Q: An arginine stands out among the leucines and isoleucine of a helix on the target, a polyketide cyclase from Actinomycetes.

The target's sequence is: MIEVTRTAKAAPERVWALLSDIEKWPALLPTFNQITRLDGTGPIGIGTKFDVRQPGLPKAVYQITDWEPGKLFTWQSQAPGVVTTASHRVEPTADGTRIVLTLDWTGPLARISTLLLGRKARRYVSSEAEHIAQAAEDGEGTD

The starting design, an 80-residue minibinder, is: MLTPEEIERIALKRAIRSFEAAFEKNPGQSLDEKEAQLRALMNKYGLSEESKEELLAAMRYLKGNFEKFMEVLKELAAEQ

The two are predicted to dock like this:
């Protein structure tokens, strides 16, 4: 289980707007090469699928399994012998927002996936939290 | 001095690459023959019993998707 926490001096609504705009991640986050939505248009919700390409990681299709606007979303990728589950949480704080990102592997290849990919995955999840926080903060106080 | 986790990671990468090479030489092998080769290579590289059990269980569970299973292993073992 990977868990990364990053605070941002930005409103929770602004952090959520950046975090939940998944198709824009490749332009915002260096850990994503391409994200393509697979099931047409409309509001993102449980069941929405994305083709996800990241540098040096296996290609993956992620499907939303939990969608709580303003607070949390979770998605899963199913691969032969391993399920990847990632959660993205936004929590209000006294002076901004706490971002909590998690990633976990389950299934017959989970331990082997963790041994082989865990260092890179932790580095990527940390980078994602940092870039979201920085982007949210860059927009604060421009009013 | 490498940690036990680092030793196991290195051993896993070597075993998976050797399994790839074996498949390239004998692409028409049965699942049973591929399993026997995997066991031999896992023993050669000294994988833990836990890792051997997991690889064999995963191979058997996914026998209908064996080529995709090997593609996942290759990606997991790839150098940065």
């Amino acid at each position: 289980m990977i868990e990364v926490t990053r605070t941002a001096k930005a409103a929770p609504e602004r952090v959520w707007a950046l975090l939940s705009d998944i198709e824009k991640w490749p332009a915002l986050l260096p850990t994503f090469n391409q994200i393509t939505r697979l099931d047409g248009t409309g509001p993102i919700g449980i069941g929405t699928k994305f083709d996800v390409r990241q540098p040096g990681l296996p290609k993956a299709v992620y499907q939303i399994t939990d969608w709580e606007p303003g607070k949390l979303f979770t998605w899963q990728s199913q691969a032969p012998g391993v399920v990847t589950t990632a959660s993205h949480r936004v929590e209000p704080t006294a002076d901004g927002t706490r971002i909590v990102l998690t990633l976990d592997w389950t299934g017959p290849l989970a331990r082997i996936s963790t041994l082989l990919l865990g260092r890179k995955a932790r580095r990527y999840v940390s980078s994602e939290a940092e870039h979201i926080a920085q982007a949210a903060e860059d927009g604060e106080g421009t009013d | 001095m490498l940690t036990p986790e680092e030793i196991e990671r290195i051993a896993l990468k070597r075993a998976i690459r050797s399994f790839e090479a074996a498949f390239e030489k004998n692409p028409g092998q049965s699942l049973d023959e591929k399993e026997a080769q995997l066991r031999a290579l896992m023993n050669k590289y000294g994988l833990s019993e836990e890792s051997k059990e997991e690889l064999l269980a995963a191979m058997r569970y996914l026998k209908g998707n064996f080529e995709k299973f090997m593609e996942v292993l290759k990606e997991l073992a790839a150098e940065q």

How do they meet?

A: Every structure and binding effect described here is inferred by computation, not observed in an experiment. That arginine is the target's Arg111, and it meets Glu50, Ser51 and Glu54 on the binder's third helix. Around it, target Leu109, Ile112, Leu115, Leu116 and Leu117 form a hydrophobic strip, covered by the binder's first, third and fourth helices. Target loops carrying Pro58, Pro80 and Pro108 border the site. Each trial is compared with the template, meaning the best design so far.

Q: What does Leu55Ile do to the starting binder?

A: Leu55, in the third helix, rests against target Ile112. The variant ranks lower. Isoleucine keeps that contact, but binder Phe69 loses target Leu109. Branching nearer the backbone may shift the packing of the helices.

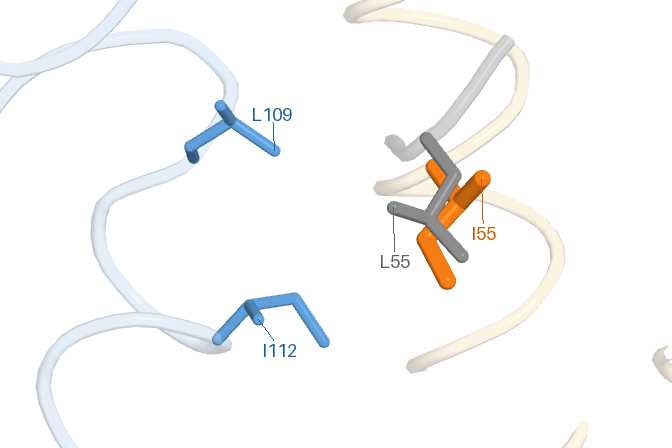
Leu55Ile beside target Leu109 and Ile112, with the old side chain gray, the new one orange and target residues blue. In every panel, a dashed line is a polar contact in that particular model; some don't hold up in repeat predictions, and the text doesn't count them.

Q: What about Glu8Asp, Ala58Met and Leu73Val together?

A: Glu8, in the first helix, grazes target Arg111 and Leu115. Ala58, in the third, sits against target Pro108 and Leu109, and Leu73, in the fourth, also meets that leucine. Predicted binding is reduced, and the binder cannot be placed reliably. Crowding at position 58 or a gap at 73 could be responsible, but the mutations are not separated.

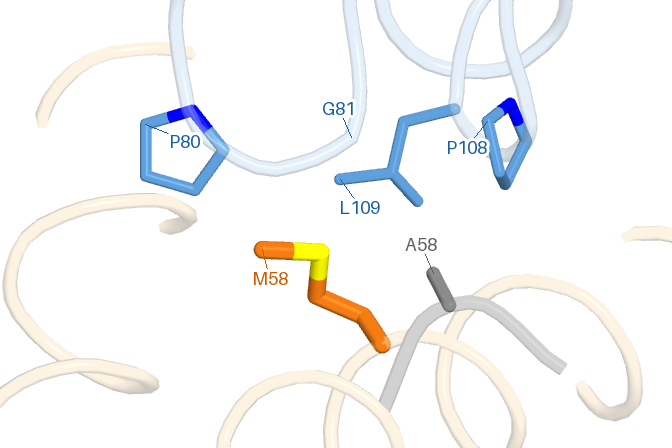
Ala58Met with target Pro80, Gly81, Pro108 and Leu109.

Q: And Met42Ala with Val72Gln?

A: Met42, in the second helix, has no stable contact with the target, while Val72, in the fourth, touches target Pro80. The modelled interface improves, and both mutations enter the template. Gln72 reaches target Leu109 as well as Pro80, although binder Phe69 loses its contact with that leucine. Glutamine's longer reach may help, but Met42Ala could contribute too.

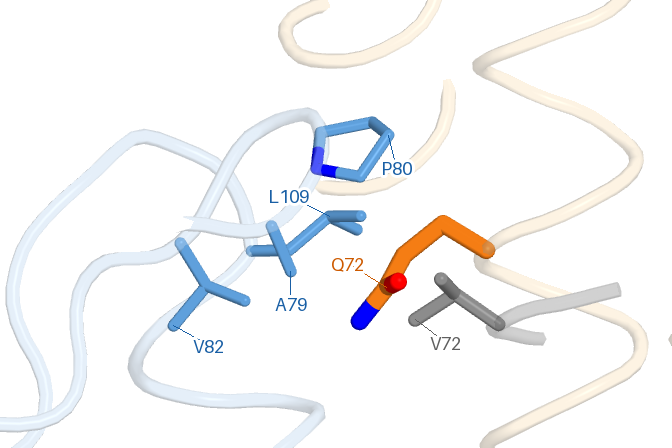
Val72Gln with target Ala79, Pro80, Val82 and Leu109.

Q: How do Ala58Ile, Lys68Ala and Gln72Val fare?

A: Ala58 lies against target Pro108 and Leu109, Lys68 in the fourth helix against target Pro80, and Gln72 against target Pro80 and Leu109. This is a far poorer predicted binder, with no dependable placement. Isoleucine may be too bulky for alanine's space, though the trial also shortens the lysine and undoes the glutamine.

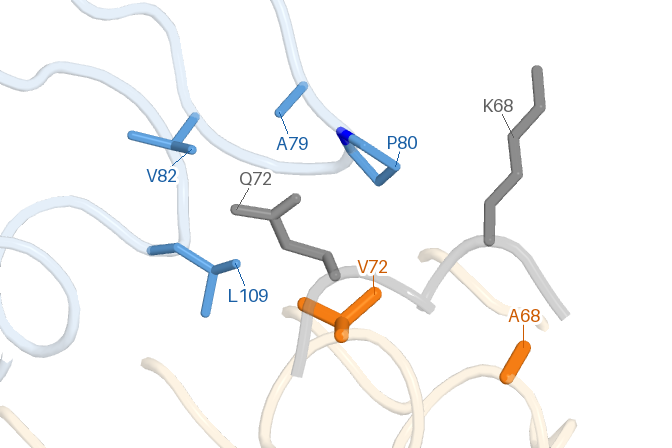
Gln72Val and Lys68Ala with target Ala79, Pro80, Val82 and Leu109.

Q: What happens with Glu50Gln alone?

A: Glu50 lies along target Arg111 and forms a salt bridge with it. The variant is predicted to bind more tightly and becomes the template. Gln50 still touches the arginine, without the charge pairing. Binder Tyr61 gains target Gly81, while binder Glu6 loses target Arg119. Since binder Glu54 already pairs with Arg111, a second acid may add little and repel its neighbour.

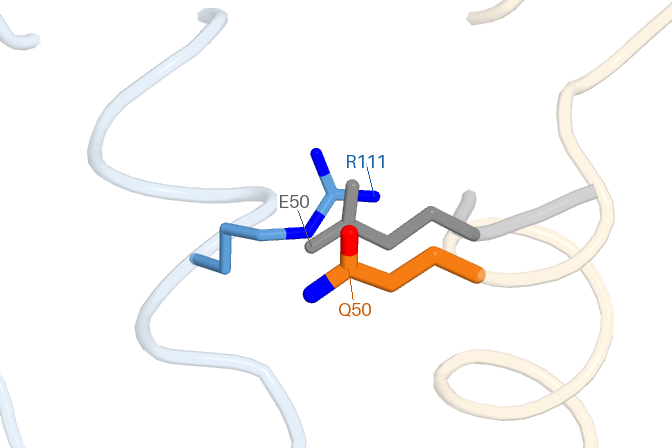
Glu50Gln beside target Arg111.

Q: What comes of Arg9Lys with Ala58Met?

A: Arg9, in the first helix, hydrogen-bonds to the backbone of target Leu115 and leans on Leu116. Ala58 still faces target Pro108 and Leu109. The modelled interface deteriorates sharply. Lys9 touches target Leu115 and Leu116, with its hydrogen bond moved to the latter's backbone, and Met58 meets target Pro80, Gly81 and Leu109.

Binder Glu8 and Gln72 gain interactions, but binder Leu12, Leu62 and Leu76 lose target Leu115, Pro80 and Ser113, respectively. Methionine may wedge the surfaces apart. That would fit the other trials enlarging Ala58, although none changes it alone.

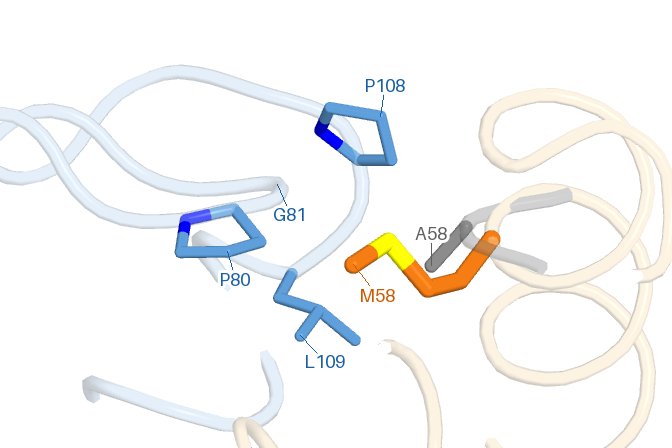
Ala58Met among target Pro80, Gly81, Pro108 and Leu109.

Q: What about Glu54Asp and Gln80Asp?

A: Glu54 makes the salt bridge to target Arg111. Gln80, the binder's last residue, touches and hydrogen-bonds to target Lys120 and the backbone of target Gly56. Predicted binding is improved, and both mutations are kept. Asp54 retains the bridge and also touches target Ile112, Asp80 forms a salt bridge with target Lys120, and binder Ser51 loses its hydrogen bond to Arg111. Either a closer fit at 54 or the new charge pair could explain the gain.

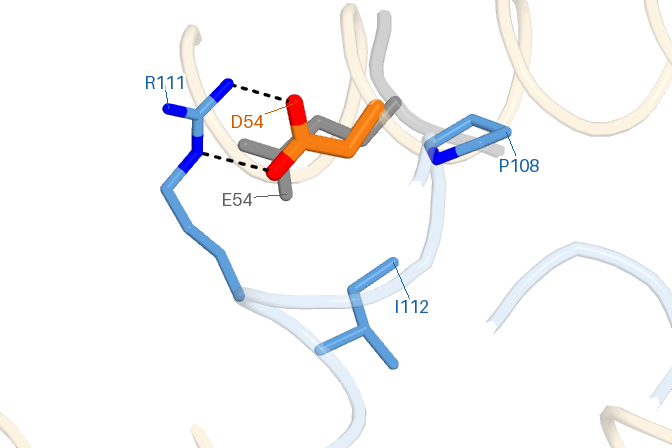
Glu54Asp with target Pro108, Arg111 and Ile112.

Q: And Lys13Arg, Tyr61His and Glu75Ala?

A: Lys13, in the first helix, contacts target Leu116. Tyr61, in the third, contacts target Gly81 and Pro108, and Glu75, in the fourth, target Pro58. This design ranks higher, so all three pass into the template. Arg13 stays against Leu116 and adds a hydrogen bond to its backbone, His61 keeps only Pro108, and Ala75 keeps Pro58. Binder Gln72 also bonds to the backbone of target Pro80. The added hydrogen bonds plausibly help anchor the hydrophobic patch, but no single mutation can take the credit.

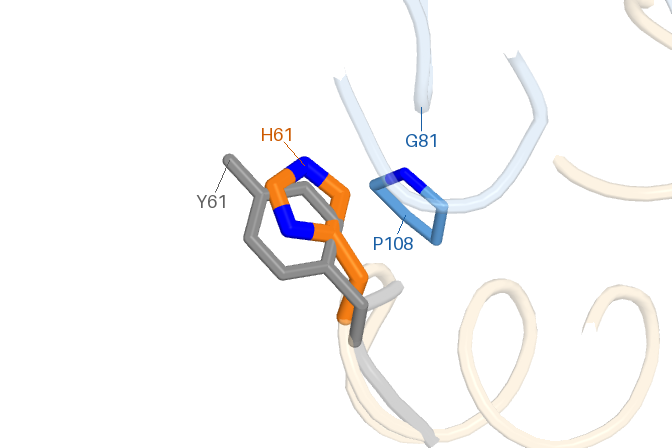
Tyr61His with target Gly81 and Pro108.

Q: What do Thr3Ser and Phe23Leu do?

A: Both positions lie in binder loops, without lasting target contacts. The variant is predicted to bind more weakly. Neither new residue engages the target, yet binder Gln72 loses its hydrogen bond to target Pro80. Any link is presumably indirect.

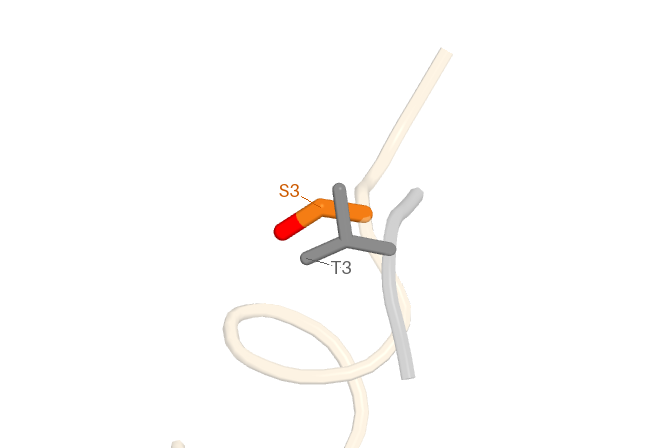
Thr3Ser, with no target residue near enough to draw.

Q: How about Ala57Ser with Lys68Val?

A: Ala57, in the third helix, only brushes target Pro108, and Lys68 has no consistent target contact in this template. Predicted binding is essentially unchanged, and neither mutation is kept. Ser57 remains at the fringe, while Val68 touches target Pro80, so an added contact need not bring a benefit.

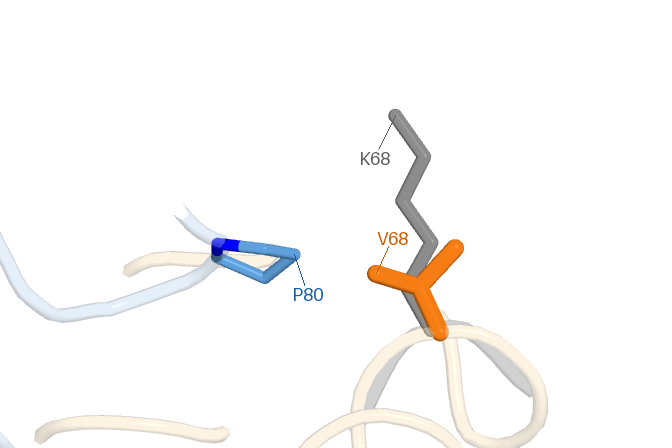
Lys68Val beside target Pro80.

Q: What follows from Leu55Lys, Leu76Asn and Ala77Phe?

A: Leu55 covers target Ile112. In the fourth helix, Leu76 sits against target Ser113 and Leu117, and Ala77 skims target Leu116. The design ranks far lower, and its position on the target is uncertain. Putting charged or polar groups against the hydrophobic strip is a likely cause, though phenylalanine's bulk may also interfere.

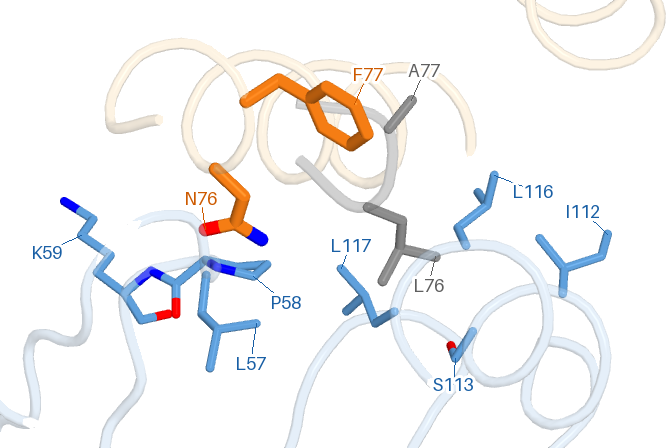
Leu76Asn and Ala77Phe overlaid on the template's pose, with target residues including Pro58, Ser113, Leu116 and Leu117.

Q: And Leu12Ile by itself?

A: Leu12, in the first helix, nestles against target Ile112 and Leu115. The result is a poorer predicted binder. Ile12 keeps Ile112 but trades Leu115 for Leu116, and binder Leu73 loses target Leu109. As at position 55, shape seems to matter as well as hydrophobicity.

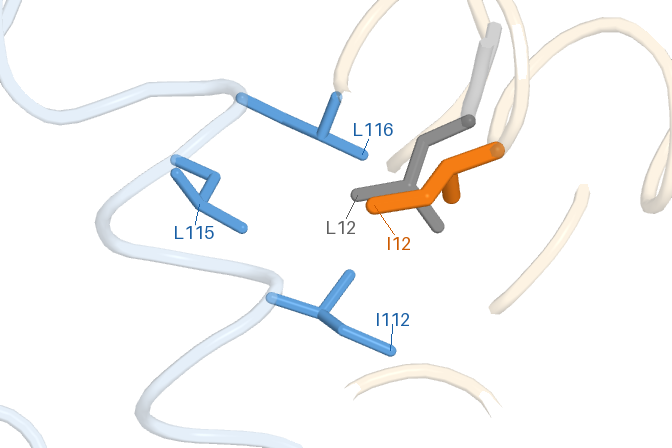
Leu12Ile with target Ile112, Leu115 and Leu116.

Q: What about Asp54Ser with Leu73Trp?

A: Asp54 pairs with target Arg111 and touches Ile112, while Leu73 meets target Leu109. Predicted binding is greatly reduced, and no trustworthy arrangement emerges. Serine cannot supply the negative charge, and tryptophan may not fit in leucine's space. Either or both could be responsible.

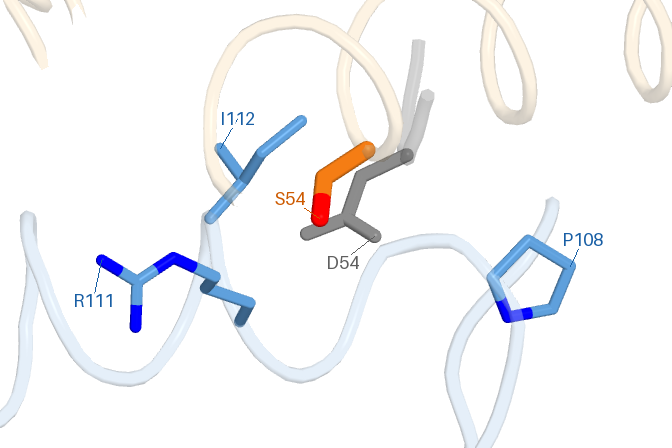
Asp54Ser with target Pro108, Arg111 and Ile112.

Q: How do Lys52Arg, Asp54Glu and Ala75Glu compare with the template?

A: Lys52, in the third helix, has no regular target partner. Asp54 meets target Arg111 and Ile112, and Ala75 meets target Pro58. The modelled interface deteriorates. Arg52 stays uninvolved, Glu75 keeps Pro58, and Glu54 holds the salt bridge but loses Ile112. Binder Ser51 regains its hydrogen bond to target Arg111, while Gln72 loses its bond to target Pro80. Two of these mutations reverse earlier ones, suggesting that the shorter side chain helps at 54, 75 or both.

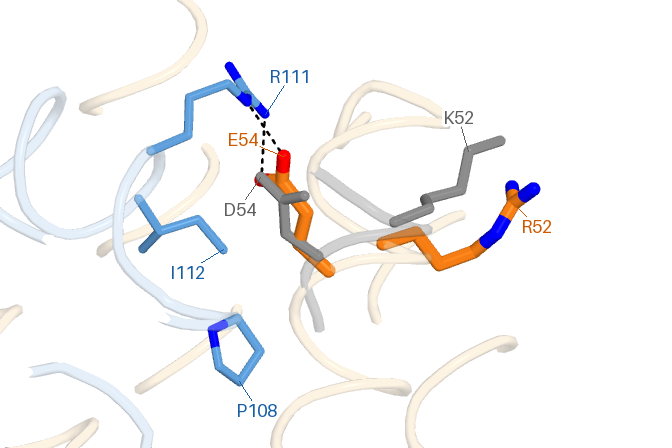
Asp54Glu and Lys52Arg with target Pro108, Arg111 and Ile112.

Q: What happens with Met59Ala and Lys63Gly?

A: Neither Met59, in the third helix, nor Lys63, in the following loop, holds a contact with the target. The variant ranks lower. The replacements make no steady contacts either, so the interface offers no explanation. Less internal packing or a looser loop might unsettle the binder's fold.

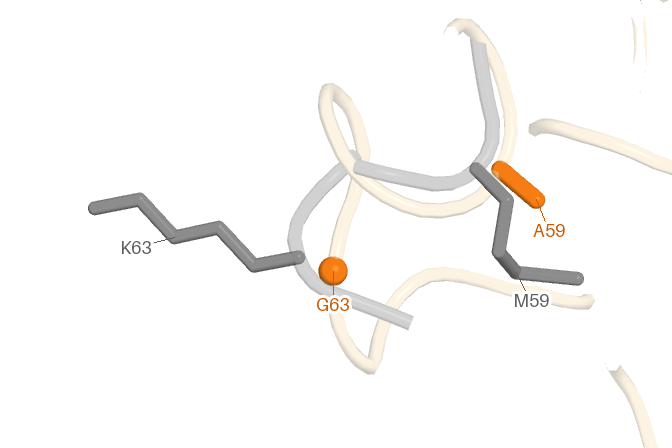
Met59Ala and Lys63Gly, with no target residue close enough to show.

Q: And Ala78Lys?

A: Ala78, in the binder's tail, lightly touches target Lys120. Predicted binding stays about the same, and the template is retained. Lys78 finds no stable partner on the target and probably faces solvent.

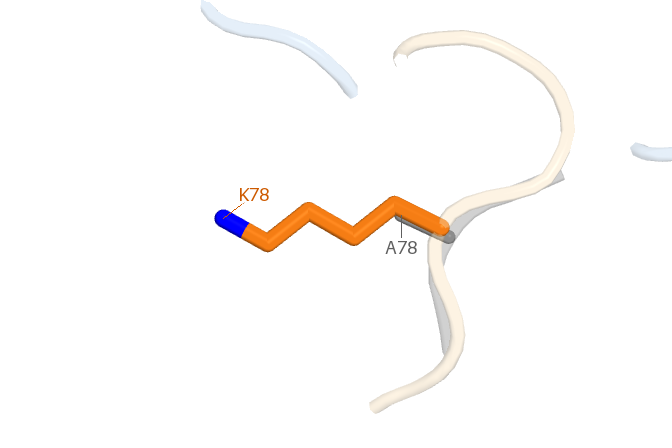
Ala78Lys, with no target residue within drawing range.

Q: Which design is best overall?

A: It is the template carrying Lys13Arg, Met42Ala, Glu50Gln, Glu54Asp, Tyr61His, Val72Gln, Glu75Ala and Gln80Asp. It ranks far higher than the start, and its interface is predicted with confidence.

Its sequence is: MLTPEEIERIALRRAIRSFEAAFEKNPGQSLDEKEAQLRALANKYGLSEQSKEDLLAAMRHLKGNFEKFMEQLKALAAED

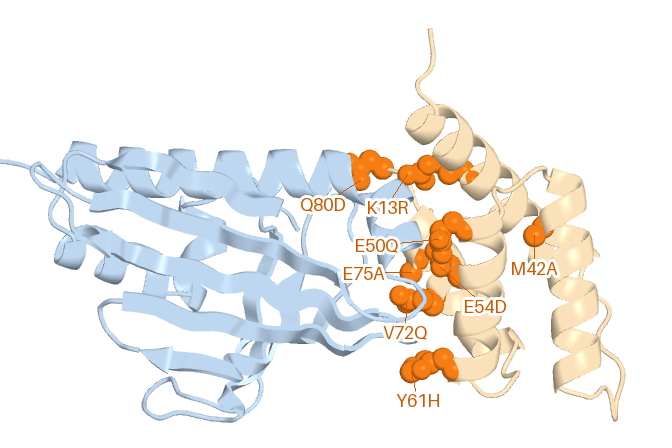
The whole final complex, with the target pale blue, the binder pale orange and side chains that differ from the start as orange spheres.

Q: So what does this target want from a binder?

A: The predictions favor leucines at binder positions 12, 55, 73 and 76, covering the target's hydrophobic strip, and a small alanine at 58 against target Pro108 and Leu109. At target Arg111, they favor one short acid, Asp54, beside a neutral Gln50.

Around that core, they favor long hydrogen-bond donors, with binder Arg13 reaching the backbone of target Leu116 and Gln72 that of target Pro80. Binder Glu5 and Arg9 lie over target Leu115, while His61, Leu62 and Ala75 meet the target's loop prolines. The salt bridge from binder Asp80 is not among the final model's contacts, so its role is less certain.

The clearest things to avoid, each tested alone, are isoleucine at 12 or 55 and glutamate at 50. Combined mutations also argue against bulk at 58, polar residues at 55 and 76, valine or tryptophan at 73, and losing the acid at 54. Positions away from the interface need care too, since changes there can also reduce predicted binding.